# A minibinder for a helical face of a DUF4434 protein

The binder covered a largely helical surface on its target, a DUF4434 domain-containing protein from Chromatiaceae. Leucines and an alanine formed a nonpolar strip there, bordered by histidine, tyrosine and several positively charged side chains.

Target sequence: MVACQSNSSSHGKTVFYQPLNQDRTVSQVQWQQLFEAAANHGYRSLVVQWTRYDNVDFMAQDAQLKKVLQAAEQFNFTIWLGLNSDASYFSQMQQPEDERRRYFKLQLAHNLLQLNRLKKQMLVPAANFAGWYLPVELNDTDFSTQAQISWLAAELRLFKSSVKEAVAVSAFSNGQLSDNEYLGALQQISDTGFHIWLQDDAGVGFKSPARRQALLAQLPCRFAVISEHFRQLTTHELAFQARAASNEEIALAQRAIKGCHAQIVFSLRYLPFAEGVLVYK

Starting binder sequence: MSKKITFKSFLRGAIQQLEDLYEEYLENKDKEGGEEQFLKDLKANTLEIIAIYDYNKDKFKLDEDD

At the start, the second helix of the 66-residue binder laid N45, E48, A51, I52 and Y55 along target L106, A109, H110 and L113. Binder E24 and D41 formed salt bridges with target K120, while K3 and K4 in the binder's N-terminal loop paired with target D86 and E99.

All structures and outcomes here were predicted by computation, and none was verified by measurement. Each mutant was made from, and compared with, the baseline, meaning the best design up to that point.

## 1. S2Y/E48M

S2Y/E48M ranked far lower than the starting design. Binder E48 had rested against target A109, H110 and L113 and hydrogen-bonded to H110, whereas loop residue S2 only grazed target Q92. The mutant could not be placed reliably. Methionine's lack of a carboxylate may have mattered, but the substitutions were not separated.

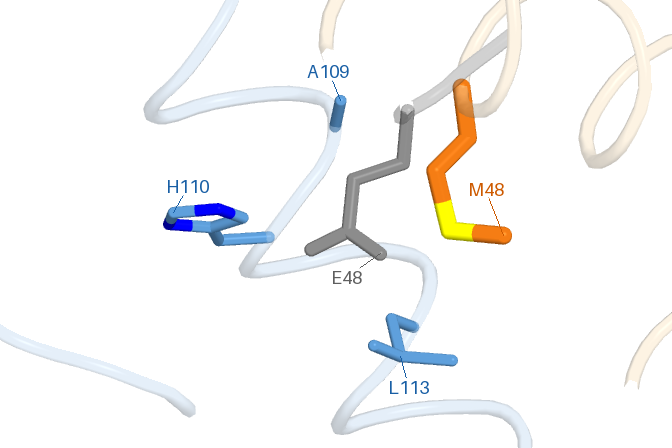
Binder E48M near target A109, H110 and L113, with the old side chain gray, the new one orange and target residues blue. Throughout, dashed lines are the polar contacts of just the one model drawn; the text counts only contacts that most of the models share.

## 2. E48S

With E48S alone, computed binding went down sharply, and no dependable pose emerged. Serine was probably too short to cover target A109 and L113 while also reaching H110, as glutamate had.

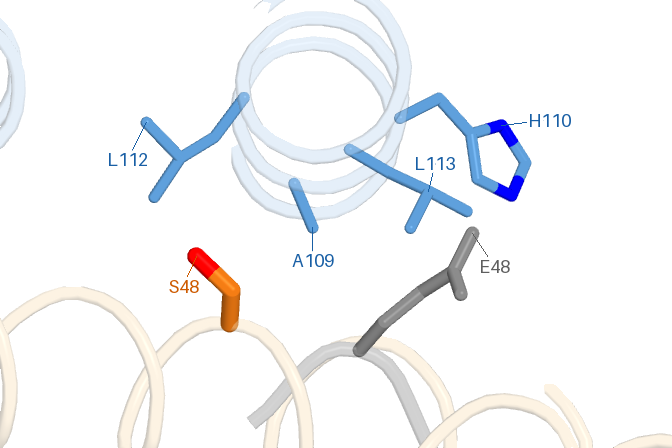
Binder E48S beside target A109, H110, L112 and L113.

## 3. Y55S

Y55S was predicted to be highly damaging. The helix 2 tyrosine had lain against target Y103 and L106 and hydrogen-bonded to target Q92. The mutant's placement was uncertain, plausibly because serine kept a hydroxyl but lacked the ring's surface and reach.

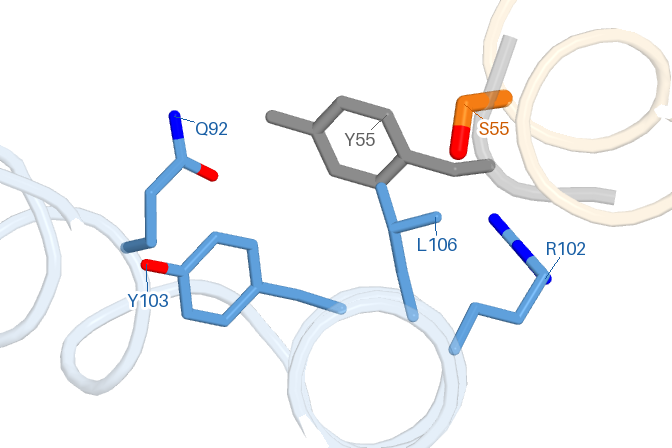
Binder Y55S with target Q92, R102, Y103 and L106.

## 4. Y55L

Y55L also ranked far worse, with no credible bound arrangement. Leucine offered nonpolar bulk but neither a flat ring for target Y103 nor a hydroxyl for target Q92, suggesting that hydrophobicity alone was insufficient.

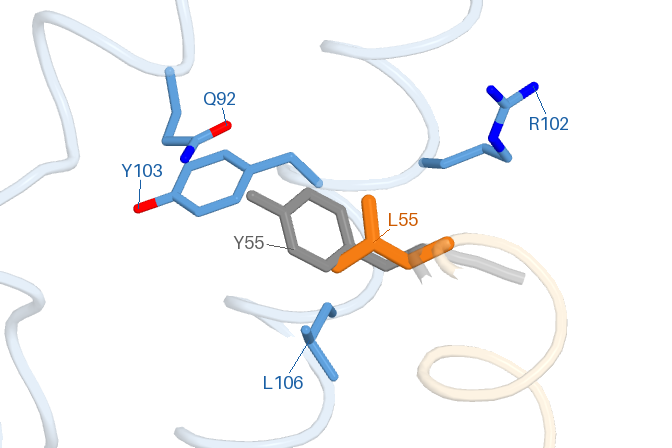
Binder Y55L among target Q92, R102, Y103 and L106.

## 5. K4N/E24Q

Computed binding fell steeply for K4N/E24Q. Binder K4 had formed a salt bridge with target E99, and E24, on helix 1, with target K120. With neutral amides in their place, the pose became unreliable. Lost charge pairing was a likely cause, though either substitution could have been responsible.

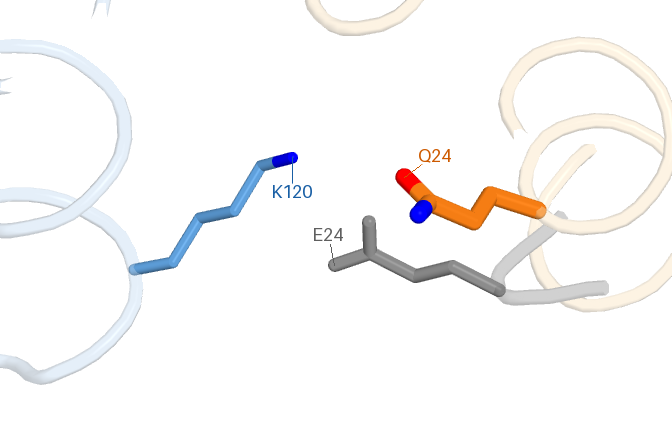
Binder E24Q next to target K120.

## 6. K40D/L47V

K40D/L47V ranked higher and became the baseline. Neither helix 2 position had touched the target consistently. D40 still did not, but V47 brushed target A109, and binder S2 gained a hydrogen bond to target S88. A more negative binder may have suited this basic surface, although these small contact changes did not clearly explain the gain.

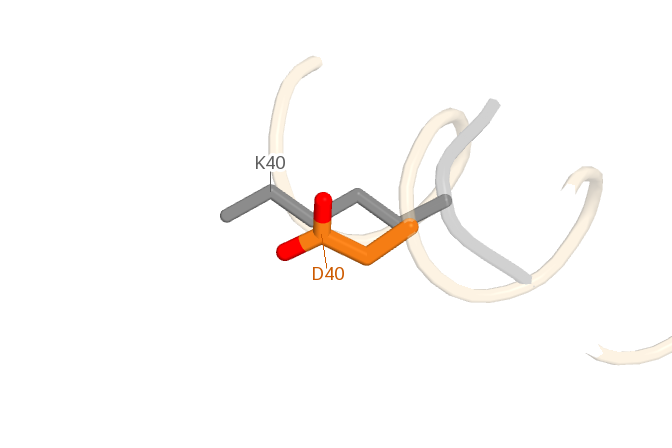
Binder K40D, with no target residue close enough to be drawn.

## 7. V47R/E48S/D58T

V47R/E48S/D58T ranked far below the new baseline and yielded no trustworthy pose. It altered the helix 2 residues responsible for a light touch on target A109, the hydrogen bond to target H110 and a salt bridge to target R102. E48S had been very damaging alone and may have sufficed here.

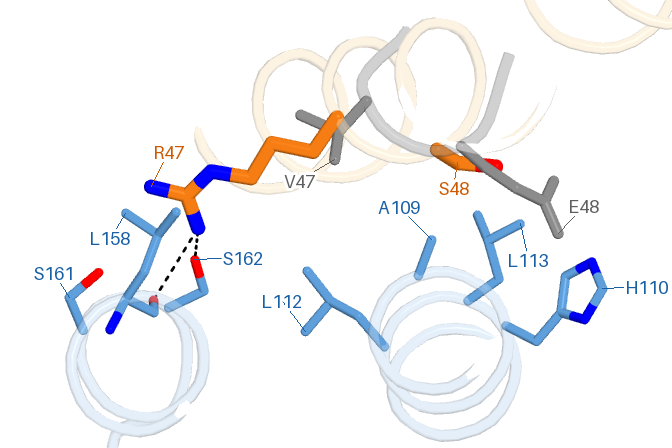
Binder E48S and V47R near target A109, H110, L112, L113 and S162.

## 8. Q17M/E48Q

Q17M/E48Q was predicted to be severely damaging. Binder position 17, on helix 1, skimmed target L113 before and after. Q48 still lay against target A109, H110 and L113 but lacked the hydrogen bond to H110, and binder S2 lost its bond to target S88. This suggested that glutamate's carboxylate mattered beyond its shape, although Q17M could have contributed.

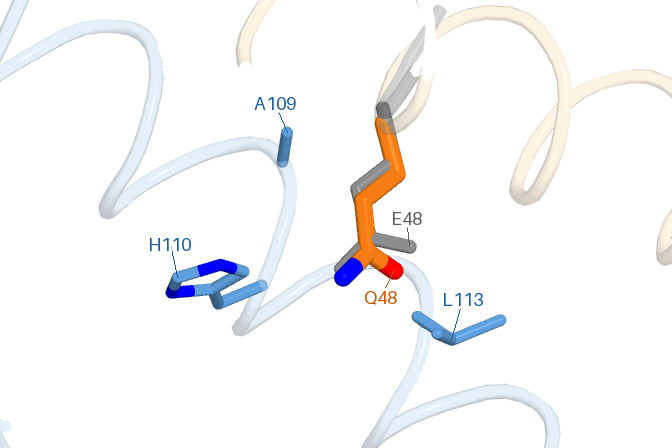
Binder E48Q alongside target A109, H110 and L113.

## 9. I52T

Computed binding went up with I52T, which was carried forward. Isoleucine had pressed against target L106 and H110 from helix 2, whereas the smaller, more polar threonine scarcely reached L106. Binder D54 gained packing against target R102, while S2 lost its hydrogen bond to target S88. Less bulk may have let the helix settle more favorably.

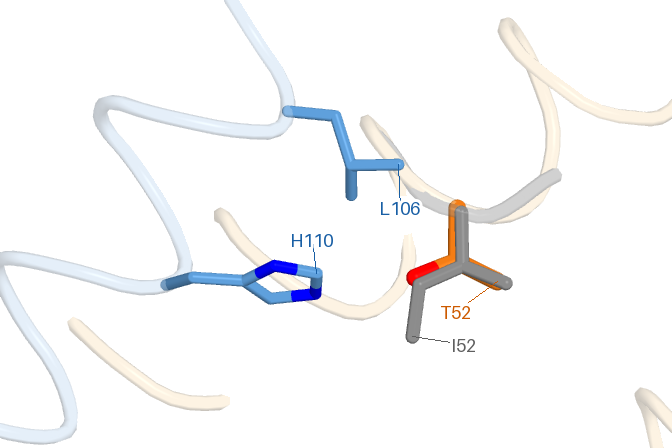
Binder I52T with target L106 and H110.

## 10. D40Q/D41W

D40Q/D41W ranked much worse. In the baseline, helix 2 residue D40 made a backbone hydrogen bond to target N116, and D41 a salt bridge to target K120. Q40 only grazed target N116 and S162, W41 spread over target N116, R117 and K120, and binder Q37 lost its packing on K120. Aromatic bulk apparently could not make up for the lost charges and polar bonds.

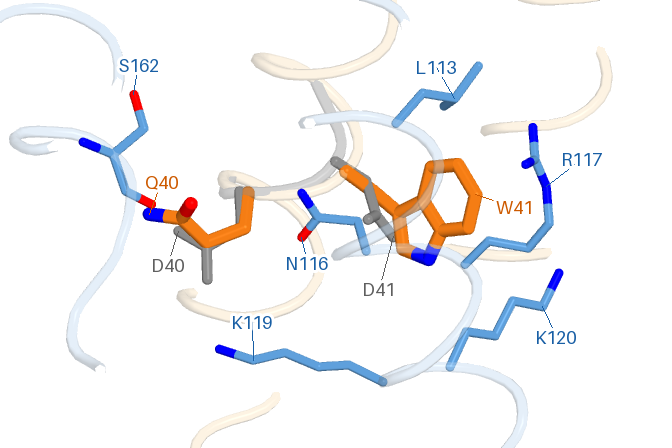
Binder D41W and D40Q near target N116, R117, K120 and S162.

## 11. A44F/K57R

A44F/K57R ranked about level with the baseline and was not kept. On helix 2, F44 extended alanine's contact with target L112 to L113, N116 and S162, while R57 lost lysine's faint contact with target R102. Binder Q37 gained a hydrogen bond to target N116, and K4 paired with target E99 but approached the like-charged R102. Binder E24 and D54 lost packing on target K120 and R102, respectively, so gains and losses may have cancelled.

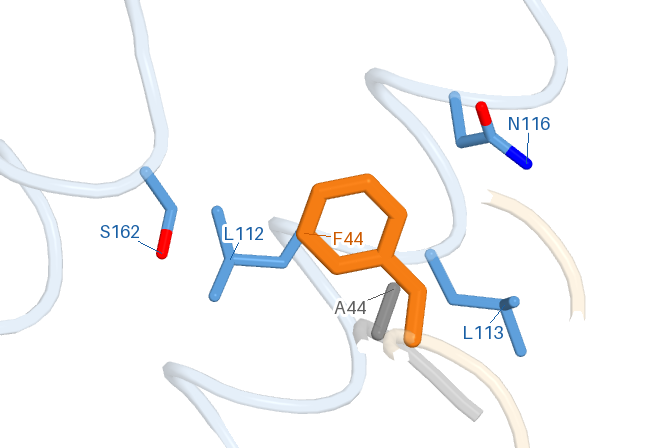
Binder A44F among target L112, L113, N116 and S162.

## 12. D41N

D41N ranked lower. Aspartate's salt bridge to target K120 gave way to marginal contacts with target N116 and K120. Because asparagine was similar in size, the likely cost was losing a polar bond without forming a replacement.

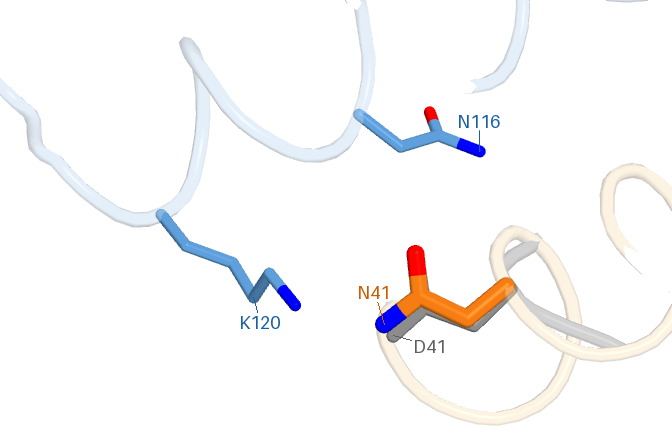
Binder D41N beside target N116 and K120.

## 13. Q37S/D40N

Q37S/D40N was predicted to be tolerated, ranking about the same, and the baseline stood. On helix 2, Q37's packing against target K120 and D40's backbone hydrogen bond to target N116 both dwindled to glancing contacts. Binder D54 also lost packing on target R102. These interactions therefore seemed dispensable.

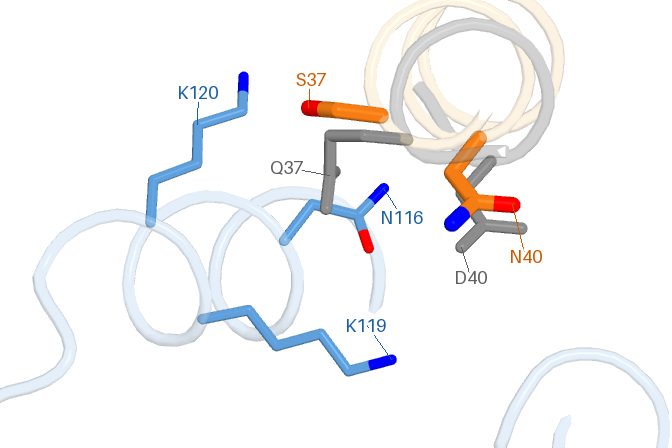
Binder D40N and Q37S with target N116, K119 and K120.

## 14. A44V/K57R

A44V/K57R left computed binding essentially unchanged and was not adopted. Valine reached target L113 and N116 as well as L112, while R57 made no lasting contact and binder D54 stopped packing against target R102. As with phenylalanine, extra nonpolar surface brought no net gain, though K57R could have masked one in both mutants.

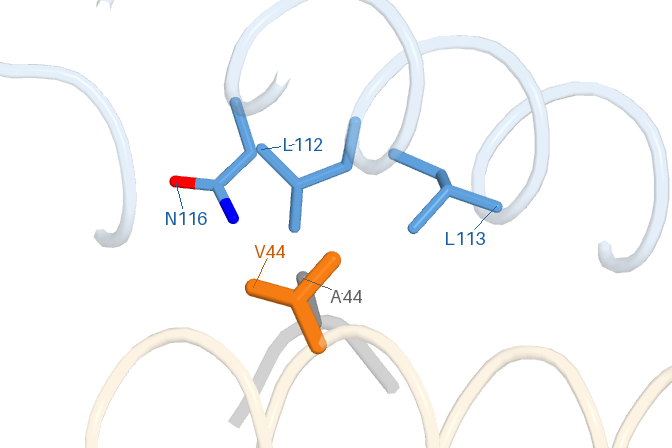
Binder A44V near target L112, L113 and N116.

## 15. S2R/D41S/K43H

S2R/D41S/K43H was predicted to be advantageous and became the baseline. Binder positions 2 and 43 had lacked stable contacts. Now R2 lightly touched target D86 and H110, and H43 hydrogen-bonded to target S162. S41 exchanged the salt bridge for hydrogen bonds to target N116 and K120.

Binder A44 also gained packing against target L113 and N116, and Y55 against target R102, where D54 lost it. The new polar bonds may have seated helix 2 more snugly, but no single substitution could be credited.

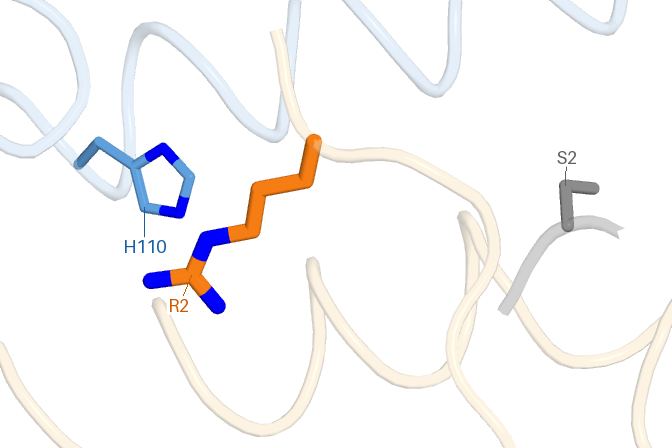
Binder S2R near target H110, with the old binder laid onto the new pose.

## 16. A44Y/E48Y

Computed binding dropped heavily with A44Y/E48Y, and the binder found no well-defined position. A44 had nestled against target L112, L113 and N116, one helical turn from E48 and its bond to target H110. The large rings may have crowded this stretch, though losing glutamate could have been enough.

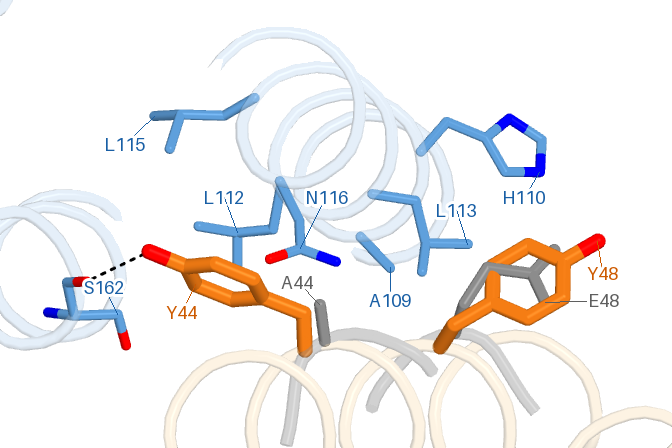
Binder A44Y and E48Y near target A109, H110, L112, L113 and N116.

## 17. M1R/R2G/A51L

M1R/R2G/A51L ranked far lower. The binder's loop lost its faint contacts, from M1 to target S88 and Q92 and from R2 to target D86 and H110. On helix 2, L51 added target K105 to alanine's contact with L106. Binder D54 regained packing on target R102, but V47 lost it on target A109. Leucine may have shifted the helix, although the loop substitutions could also have been responsible.

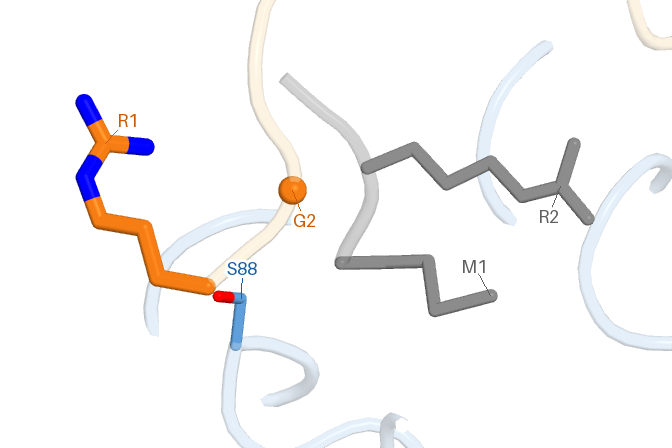
Binder M1R and R2G near target S88, with the old binder laid onto the new pose.

## The final design

Mutant 15 was the best overall and ranked far higher than the start. It carried S2R/K40D/D41S/K43H/L47V/I52T, and its interface was predicted with confidence.

Final binder sequence: MRKKITFKSFLRGAIQQLEDLYEEYLENKDKEGGEEQFLDSLHANTVEIIATYDYNKDKFKLDEDD

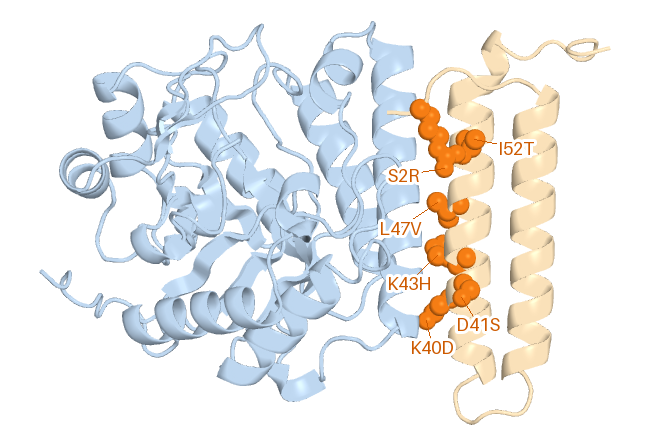
The whole final complex, with the target pale blue, the binder pale orange and side chains that differ from the start as orange spheres.

## What the target wanted from a binder

The predictions favored a helix anchored by glutamate at binder position 48, bonded to target H110, and tyrosine at 55, spanning target Q92, R102, Y103 and L106. Compact binder residues A44, V47 and A51 covered the nonpolar strip, and threonine outranked isoleucine at 52. Position 44 also accepted valine or phenylalanine alongside K57R, without benefit.

Around this core, the favored design matched the target's polar rim. Binder E24, E36 and D58 paired with target K120, K164 and R102, respectively, and H43 bonded to target S162. Position 41 appeared to need a small side chain that bonded to target K120, as aspartate and serine did.

The predictions argued most directly against serine at 48, serine or leucine at 55, and asparagine at 41. Every mutant that replaced E48 ranked far worse. Bulk at 41 or 51 and neutralizing K4 and E24 also looked risky, though that evidence came only from combined substitutions.